The target is a putative exported protein from Bacteroides.

Target sequence: MKTITFFKRVLASAALVSVCGFACATNNGKQFIHNDTMEGGKLVCREIYAMNDAASGILNPVKMYKYSYDTDQQKTVKSTYAWNIFKNTWETESRTVISRYETETSVEYSVWNKEKGSFDLSKKIYIHN

Starting binder, a 75-residue minibinder: QVIEKRISLSYIKELVKEGNVKELKKIFKFFGDDGDDEEFASFDFGEIIKGANPEVKRVKAFFKAESFSKLFKKQ

In silico complex, binder last:
């Protein structure tokens, strides 16, 4: 456990995917690198880093997604965190809740409200058949 | 305040079959953060549209290609 945590920290600062999944994408001339953590064949964490200068190899943390799965209710929760460069910490940003029913799926998007210390529902979509 | 929309799953499946990435992206804007095309398009779509694995693969390819195209067209 502690060895794995240290290993992930070292790899994150060294700019490469460490666990089981890796994707590289380019947006606005920046290169984005994912560090994926899988558990039981399911994605549970995705850390996203930007490399603004390929020559340096320095990666800057950008976003982190955490996924949780509730099989009893057919629910998936994606929690989004943004990197705070001044505090060097991940901060809660938003949450997406996917609820699956026999005849429809609902998707709720909520944004963290720092003043209230809770999420405010922003968008809801129903996918029916 | 809260934006609500209702969408037919059969319509989404048709968009995937047709490769209509632009309309699929409009739908994805209602699911939350739209700032990172690569991460949102592939996995989150699969979780939302469970059981459409062939369509998920195709949507992945379309979003990846369009993100690439945006970088070369816009600058």
């Amino acid at each position: 456990m502690k060895t794995i945590t240290f290993f992930k920290r070292v790899l994150a600062s060294a700019a490469l995917v460490s666990v089981c999944g890796f994707a590289c994408a380019t947006n606005n001339g920046k290169q984005f690198i994912h560090n994926d953590t899988m558990e039981g064949g399911k994605l549970v964490c995705r850390e996203i880093y930007a490399m603004n200068d390929a020559a340096s190899g320095i990666l800057n943390p950008v976003k982190m997604y955490k996924y949780s799965y509730d099989t009893d209710q057919q629910k998936t929760v994606k929690s989004t965190y943004a990197w705070n460069i001044f505090k060097n910490t991940w901060e809660t940003e938003s949450r997406t809740v996917i609820s699956r029913y026999e005849t429809e799926t609902s998707v709720e998007y909520s944004v963290w409200n720092k003043e209230k210390g809770s999420f405010d529902l922003s968008k809801k979509i129903y996918i029916h058949n | 305040q809260v934006i609500e929309k209702r969408i037919s799953l059969s319509y989404i499946k048709e968009l995937v079959k047709e490769g209509n990435v632009k309309e699929l992206k409009k739908i994805f804007k209602f699911f939350g953060d739209d700032g990172d095309d690569e991460e949102f398009a592939s996995f989150d779509f699969g979780e939302i549209i469970k059981g459409a694995n062939p369509e998920v693969k195709r949507v992945k390819a379309f979003f990846k290609a369009e993100s690439f195209s945006k970088l070369f067209k816009k600058q």

Every structure and every verdict on binding here is computed by a structure prediction model; nothing has been measured in the lab.

Step 1 makes a single edit, I7V, in the binder's first strand. In the parent sequence, I7 rests its side chain on the target's I125, while its backbone pairs with the backbones of Y126 and H128. Could you say whether I7V is a favourable change for predicted binding?

Result: Neutral, neither favourable nor harmful, by the prediction. The parent sequence stays. V7 keeps the contact with I125 and the backbone pairing. Elsewhere, the binder's D37 gains a hydrogen bond to the target's H34, and F40 reaches Y65. Valine is smaller than isoleucine but just as nonpolar, which probably explains the tie.

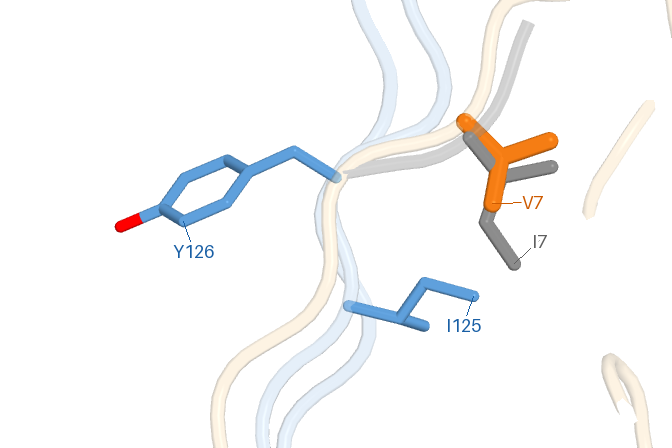
I7V in close-up, with the old side chain in gray, the new one in orange and the target's I125 and Y126 in blue. Here and below, any dashes link polar atoms that lie close in one sampled model; the text counts only contacts that most of the models share.

Step 2 is G32D, in the loop after the binder's second helix. G32 sits near the target's Y109 and K123 with hardly any contact. What does G32D do to predicted affinity for the target?

Result: It leaves it about unchanged, so the parent sequence stays. D32 forms a salt bridge with the target's K78, and the binder shifts. Its neighbour D33 now pairs with K123 and touches Y109, no longer sitting close to the like-charged E93. An aspartate suits a lysine-rich surface, but the new charge pairs bring no predicted gain, and the contacts don't show why.

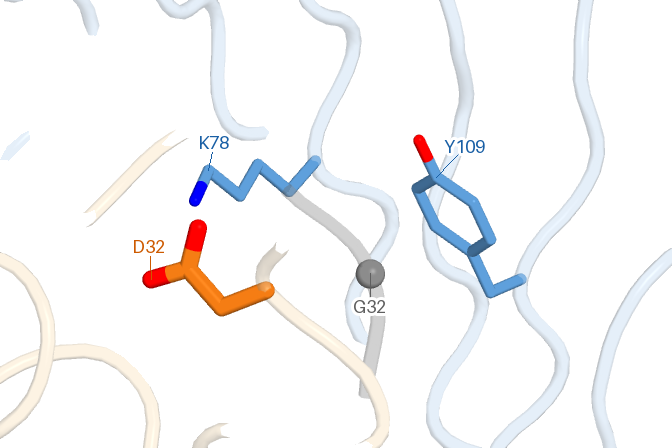
G32D in close-up, with the target's K78 and Y109.

Step 3 combines I3L, I7M and F43Y. I3 and I7 are in the first strand, where I3 pairs by backbone with the target's S122 and K124, and I7 covers I125. F43, in the third helix, lies against L43 and Y67. How should this variant rank against the parent sequence in predicted binding?

Result: About level with it, so the parent sequence stays. The strand pairing survives, L3 adds contact with K123, and M7 still covers I125. Y43 keeps its neighbours and adds hydrogen bonds to Y69 and to the backbone of L43, though the binder shifts. All three replacements preserve bulk and most of the nonpolar character, a likely reason they are tolerated.

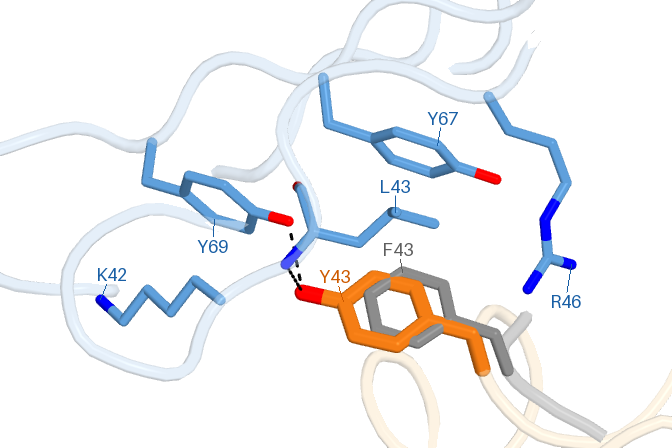
F43Y in close-up, with the target's K42, L43, R46, Y67 and Y69.

Step 4 brings I7V back, together with E47L and R58Q. I7 has the same role as before. E47, in the third helix, forms a salt bridge with the target's R100 and a hydrogen bond with T76, and its backbone also bonds to R100. R58, in the fourth helix, has no lasting contact with the target. Is there any predicted binding penalty from this set?

Result: None; it's a predicted bonus, and this variant becomes the parent sequence. V7 now touches I127 as well as I125. L47 gives up the salt bridge, rests on Y67 and keeps the backbone bond to R100. The binder's K50 also moves away from R100, which may relieve repulsion between like charges. I7V alone was neutral, but nothing here separates E47L from R58Q or from the combination.

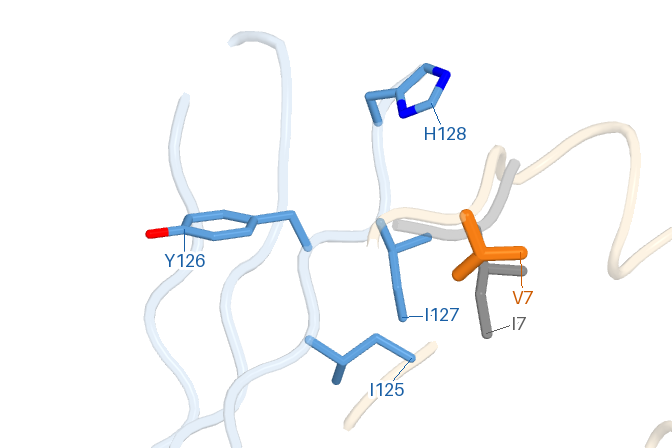
I7V in close-up, with the target's I125, Y126, I127 and H128.

Step 5 tries E4K, S8V and F31Y. In the first strand, E4 lies on the target's Y126 and S8 on H128. F31, in the second helix, lies on V107. Is this a favourable set for predicted binding?

Result: No, strongly unfavourable by the prediction, and the parent sequence stays. The model finds no pose it can trust, so new contacts can't be read. One plausible factor is E4K, which brings a positive charge towards a target strand that already carries K123 and K124. The three edits can't be told apart.

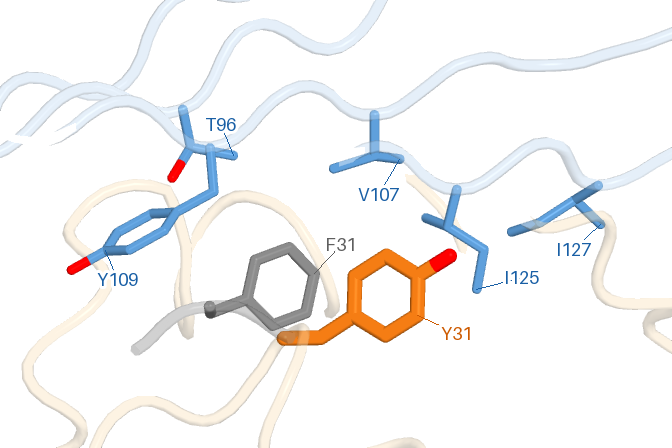
F31Y laid onto the parent's pose, with the target's T96, V107, Y109, I125 and I127.

Step 6 is K29Q, D36E and I48Y. K29, in the second helix, bonds through its backbone to the target's K123. D36, in a loop, hydrogen-bonds with N27. I48, in the third helix, packs against I98 and V107. What does the set do to predicted affinity?

Result: It leaves it about unchanged, and the parent sequence stays. Q29 and E36 lose their target contacts, while Y48 still covers I98 and V107. Tyrosine's large aromatic ring can evidently be modelled against these nonpolar residues, which may help to hold the result level.

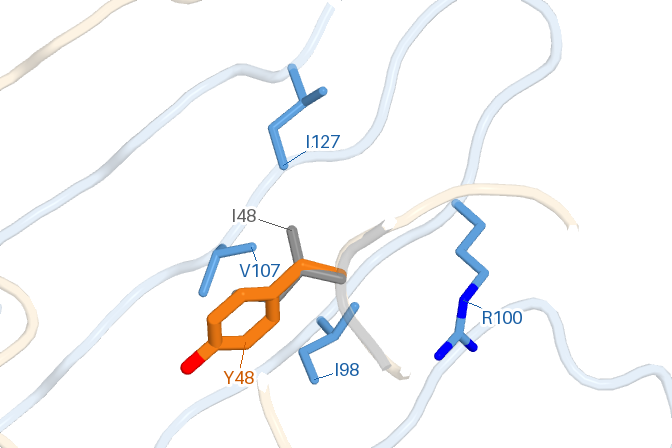
I48Y in close-up, with the target's I98, R100, V107 and I127.

Step 7 is E4D, D36E and L47R. E4 lies on the target's Y126, D36 bonds with N27, and L47 rests on Y67 with a backbone bond to R100. Where should this variant rank against the parent sequence?

Result: About level in the prediction, so the parent sequence stays. The binder shifts. D4 is left with only slight contact, and R47 with none. F43 loses L43 and Y67, and I48 loses V107. In return, E36 forms a salt bridge with K63 and a hydrogen bond with Y65, while F31 reaches I98 and bonds by backbone to T96. The new charge pair may offset some of the lost nonpolar contact.

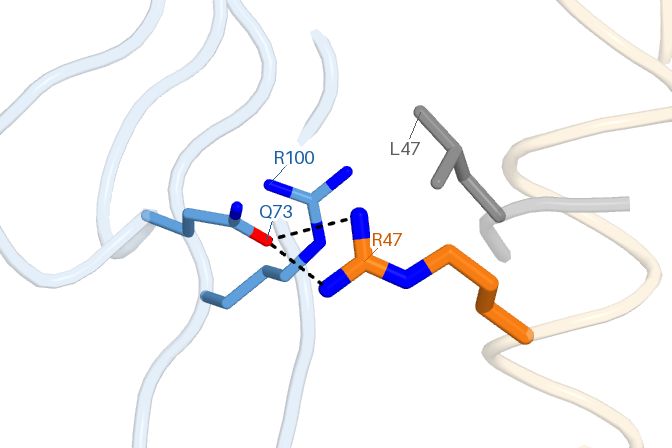
L47R, with the old binder laid onto the new pose, beside the target's Q73 and R100.

Step 8 is E4A, F31Y and L47I. The parent residues are placed as before: E4 on the target's Y126, F31 on V107, and L47 on Y67 with its backbone bonded to R100. Any predicted binding penalty?

Result: Yes, a penalty, and the parent sequence stays. A4 has little left but a graze of K124. Y31 touches T96 and V107, and I47 even widens its reach to T76 and I98. F28 gains I127, and D33 pairs with K123. More contacts, then, don't bring a better prediction. Tyrosine's polar hydroxyl may suit this nonpolar patch less well than phenylalanine, but the edits are not isolated.

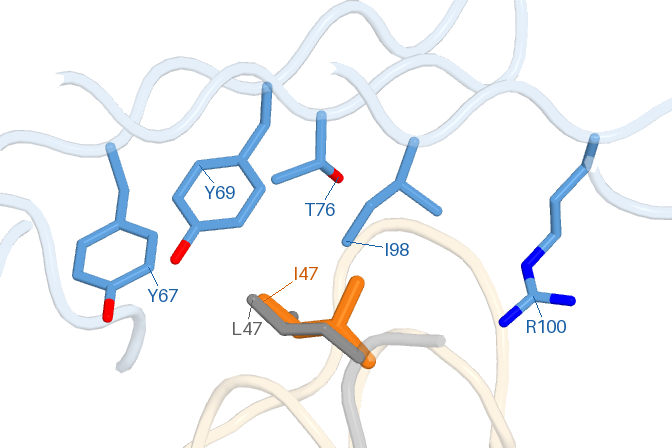
L47I in close-up, with the target's Y67, Y69, T76, I98 and R100.

Step 9 is I3L and D36E. I3 pairs by backbone with the target's S122 and K124, and D36 bonds with N27. Is the pair favourable for predicted binding?

Result: Yes, favourable, and the variant becomes the parent sequence. L3 keeps the same backbone pairing, while E36 loses N27 and finds no steady partner. The contacts don't explain the gain, and neither edit can claim it.

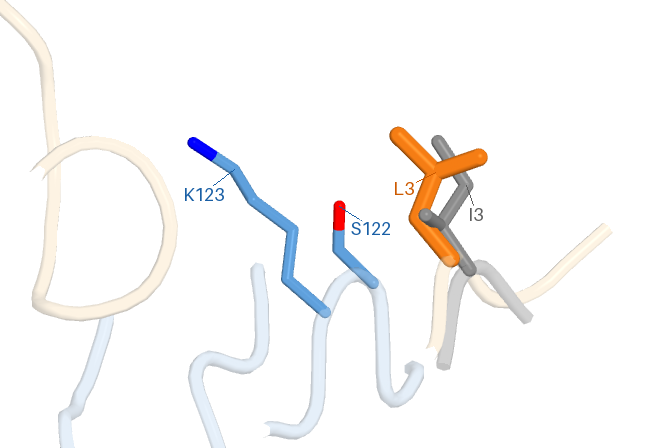
I3L in close-up, with the target's S122 and K123.

Step 10 is S8I and E39G. S8 lies on the target's H128, and E39, at the third helix, just reaches H34. What does the pair do to predicted affinity?

Result: It lowers it sharply, and the parent sequence stays. Once again the model gives no reliable pose, so there are no new contacts to interpret. Glycine tends to loosen a helix, which may contribute, but the pair can't be split.

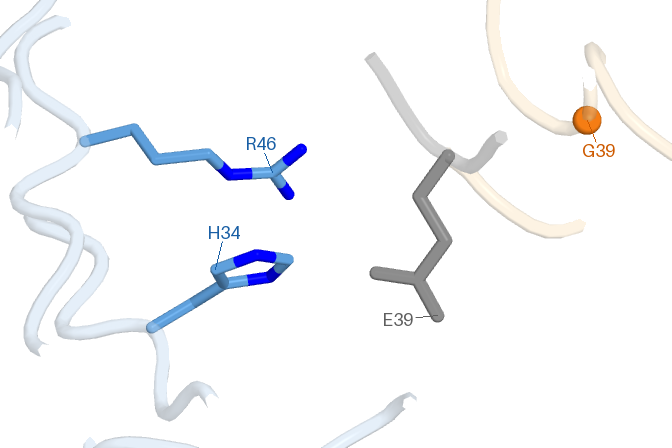
E39G laid onto the parent's pose, with the target's H34 and R46.

Step 11 is P54K alone, in a loop away from the target. P54 makes no steady contact. How should the variant rank against the parent sequence?

Result: Above it in the prediction, so P54K is carried forward. K54 makes no steady contact either; the one visible change is that the binder's I49 now touches the target's I127. As the only edit, P54K accounts for the gain, but any effect must be indirect and the contacts hardly explain it.

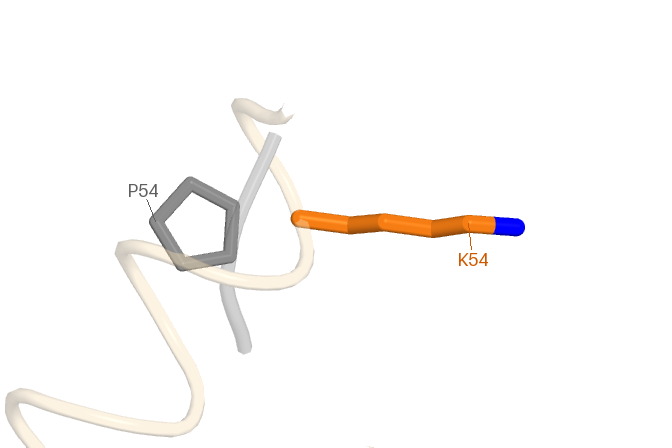
P54K in close-up, with no target residue near enough to be drawn.

Step 12 is V2S and F31L. V2, in the loop leading into the first strand, covers the target's L121 and K123. F31 lies on V107 and bonds by backbone to T96. Any predicted penalty?

Result: Yes, a penalty, and the parent sequence stays. S2 loses its contacts, and L31 only grazes K78, T96 and V107. The binder shifts: F28 and F30 find new neighbours, but L3 loses its pairing with S122, and K5 and V7 come off I125. Leucine has no aromatic ring to replace phenylalanine's, which may matter, though V2S could share the blame.

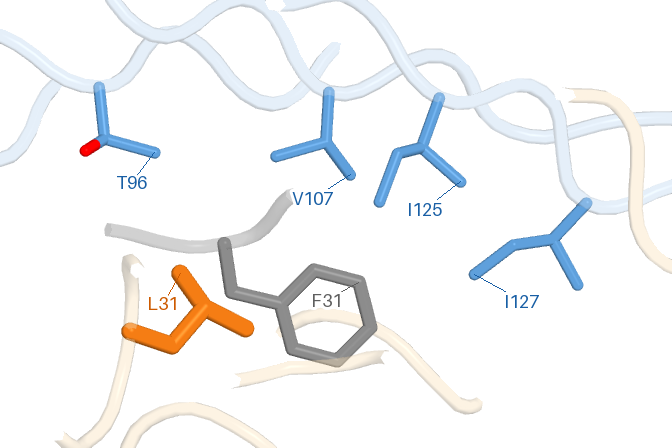
F31L in close-up, with the target's T96, V107, I125 and I127.

Step 13 is R6Q and F30Y. R6, in the first strand, forms a salt bridge with the target's E104 and lies on Y126. F30, in the second helix, covers K123, K124 and I125. Are these edits favourable for predicted binding?

Result: Neutral, about level with the parent sequence, which stays. Q6 loses the salt bridge but keeps Y126 and hydrogen-bonds with H128. Y30 still covers K123 and I125. F40 gains R46 and I48, while S8 loses H128. Tyrosine keeps the aromatic ring, a likely reason that position 30 tolerates it.

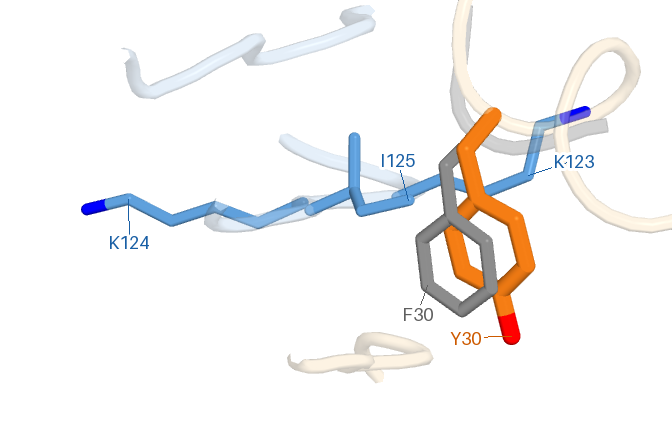
F30Y in close-up, with the target's K123, K124 and I125.

Step 14 is A52N, in a loop where A52 has no steady contact with the target. What does it do to predicted affinity?

Result: It leaves it about unchanged, and the parent sequence stays. N52 has no steady contact either, and the only change is that the binder's F40 now touches the target's R46. With no partner nearby, a small polar side chain has little to act on.

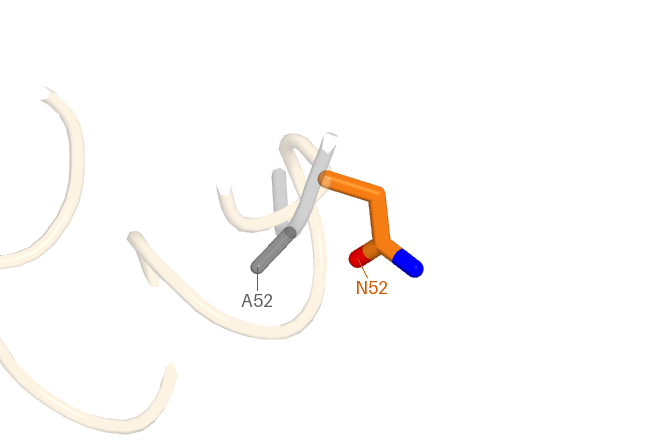
A52N, with the old binder laid onto the new pose and no target residue near enough to be drawn.

Step 15 is R6K, F30L and F31V. R6 pairs with the target's E104 and lies on Y126, F30 covers K123, K124 and I125, and F31 lies on V107 with a backbone bond to T96. How does the variant rank?

Result: Below the parent sequence in the prediction, so the parent stays. K6 keeps Y126 but loses the salt bridge. L30 keeps I125 and gains a backbone bond to K123, while V31 swaps T96 and V107 for I125. I48 gains I127, but K5 and S8 lose their contacts. Replacing both phenylalanines with smaller, non-aromatic residues may well cost surface contact, though R6K is also in play.

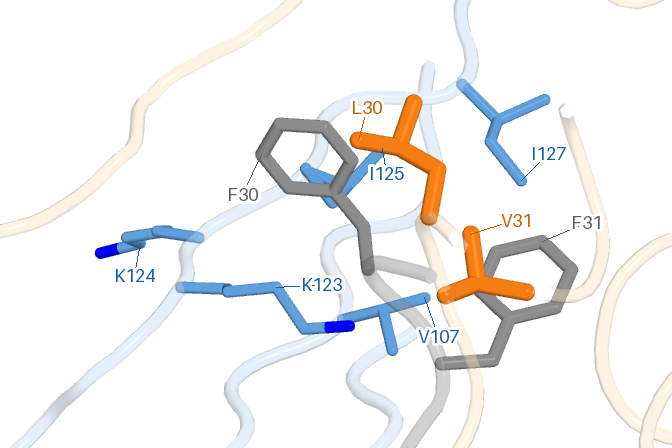
F30L and F31V in close-up, with the target's V107, K123, K124, I125 and I127.

Step 16 is K26E, F40T and K50E. K26, in the second helix, has no steady contact. F40, in the third, only brushes the target's K78. K50, also in the third, lies against R100 despite their like charges. Any predicted binding penalty?

Result: None; it's a predicted bonus, and the variant becomes the parent sequence. T40 rests on Y65, E36 now forms a salt bridge with K78, and E50 no longer touches R100. I49 loses I127. Removing a positive charge from beside R100 is a plausible help, but the three edits arrive together.

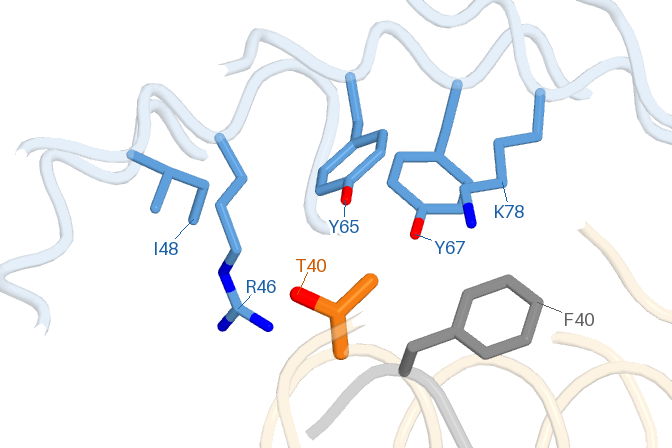
F40T in close-up, with the target's R46, I48, Y65, Y67 and K78.

This last variant is the best design overall, and is predicted to be far better than the starting one.

Final binder: QVLEKRVSLSYIKELVKEGNVKELKEIFKFFGDDGEDEETASFDFGLIIEGANKEVKQVKAFFKAESFSKLFKKQ

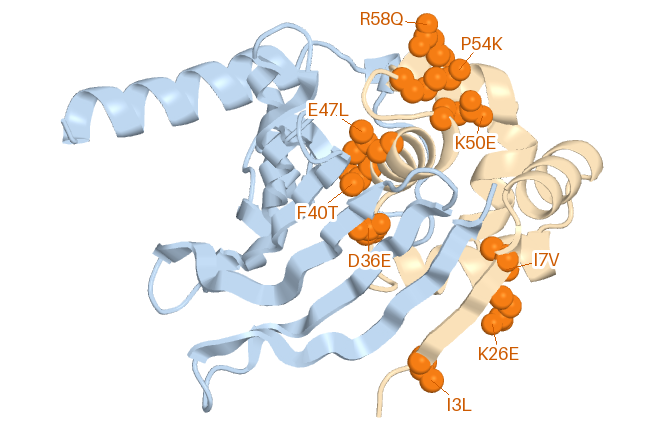
The whole final complex, with the target in pale blue, the binder in pale orange and the side chains that differ from the start as orange spheres.

What does this target want from a binder? The predictions favor a first strand that pairs by backbone with the target's edge from S122 to H128. Positions 3 and 7 want nonpolar side chains, and the exact shape seems flexible: leucine is carried at 3 and valine at 7, but isoleucine at either and methionine at 7 also model well. Keep a negative charge at 4, near K124, and serine at 8; the evidence is suggestive, since the losses there came in mixed sets.

In the second helix, F31 is the clearest position to protect. Tyrosine, leucine and valine all appear in losing sets, though never alone. Position 30 accepts phenylalanine or tyrosine, while leucine there is in doubt.

In the third helix, 43 and 48 want bulky, largely nonpolar residues against L43, Y67, I98 and V107, and tyrosine is tolerated at both. D44 pairs with K78 and was never varied. Position 47 is less settled: leucine is carried, arginine came out level and isoleucine sat in a losing set.

Acids suit the target's K63 and K78, yet G32D shows that an added salt bridge needn't improve the prediction. Avoid placing positive charge beside R100 or the K123 and K124 pair without a reason. And don't ignore positions away from the interface: P54K helped in the prediction without touching the target.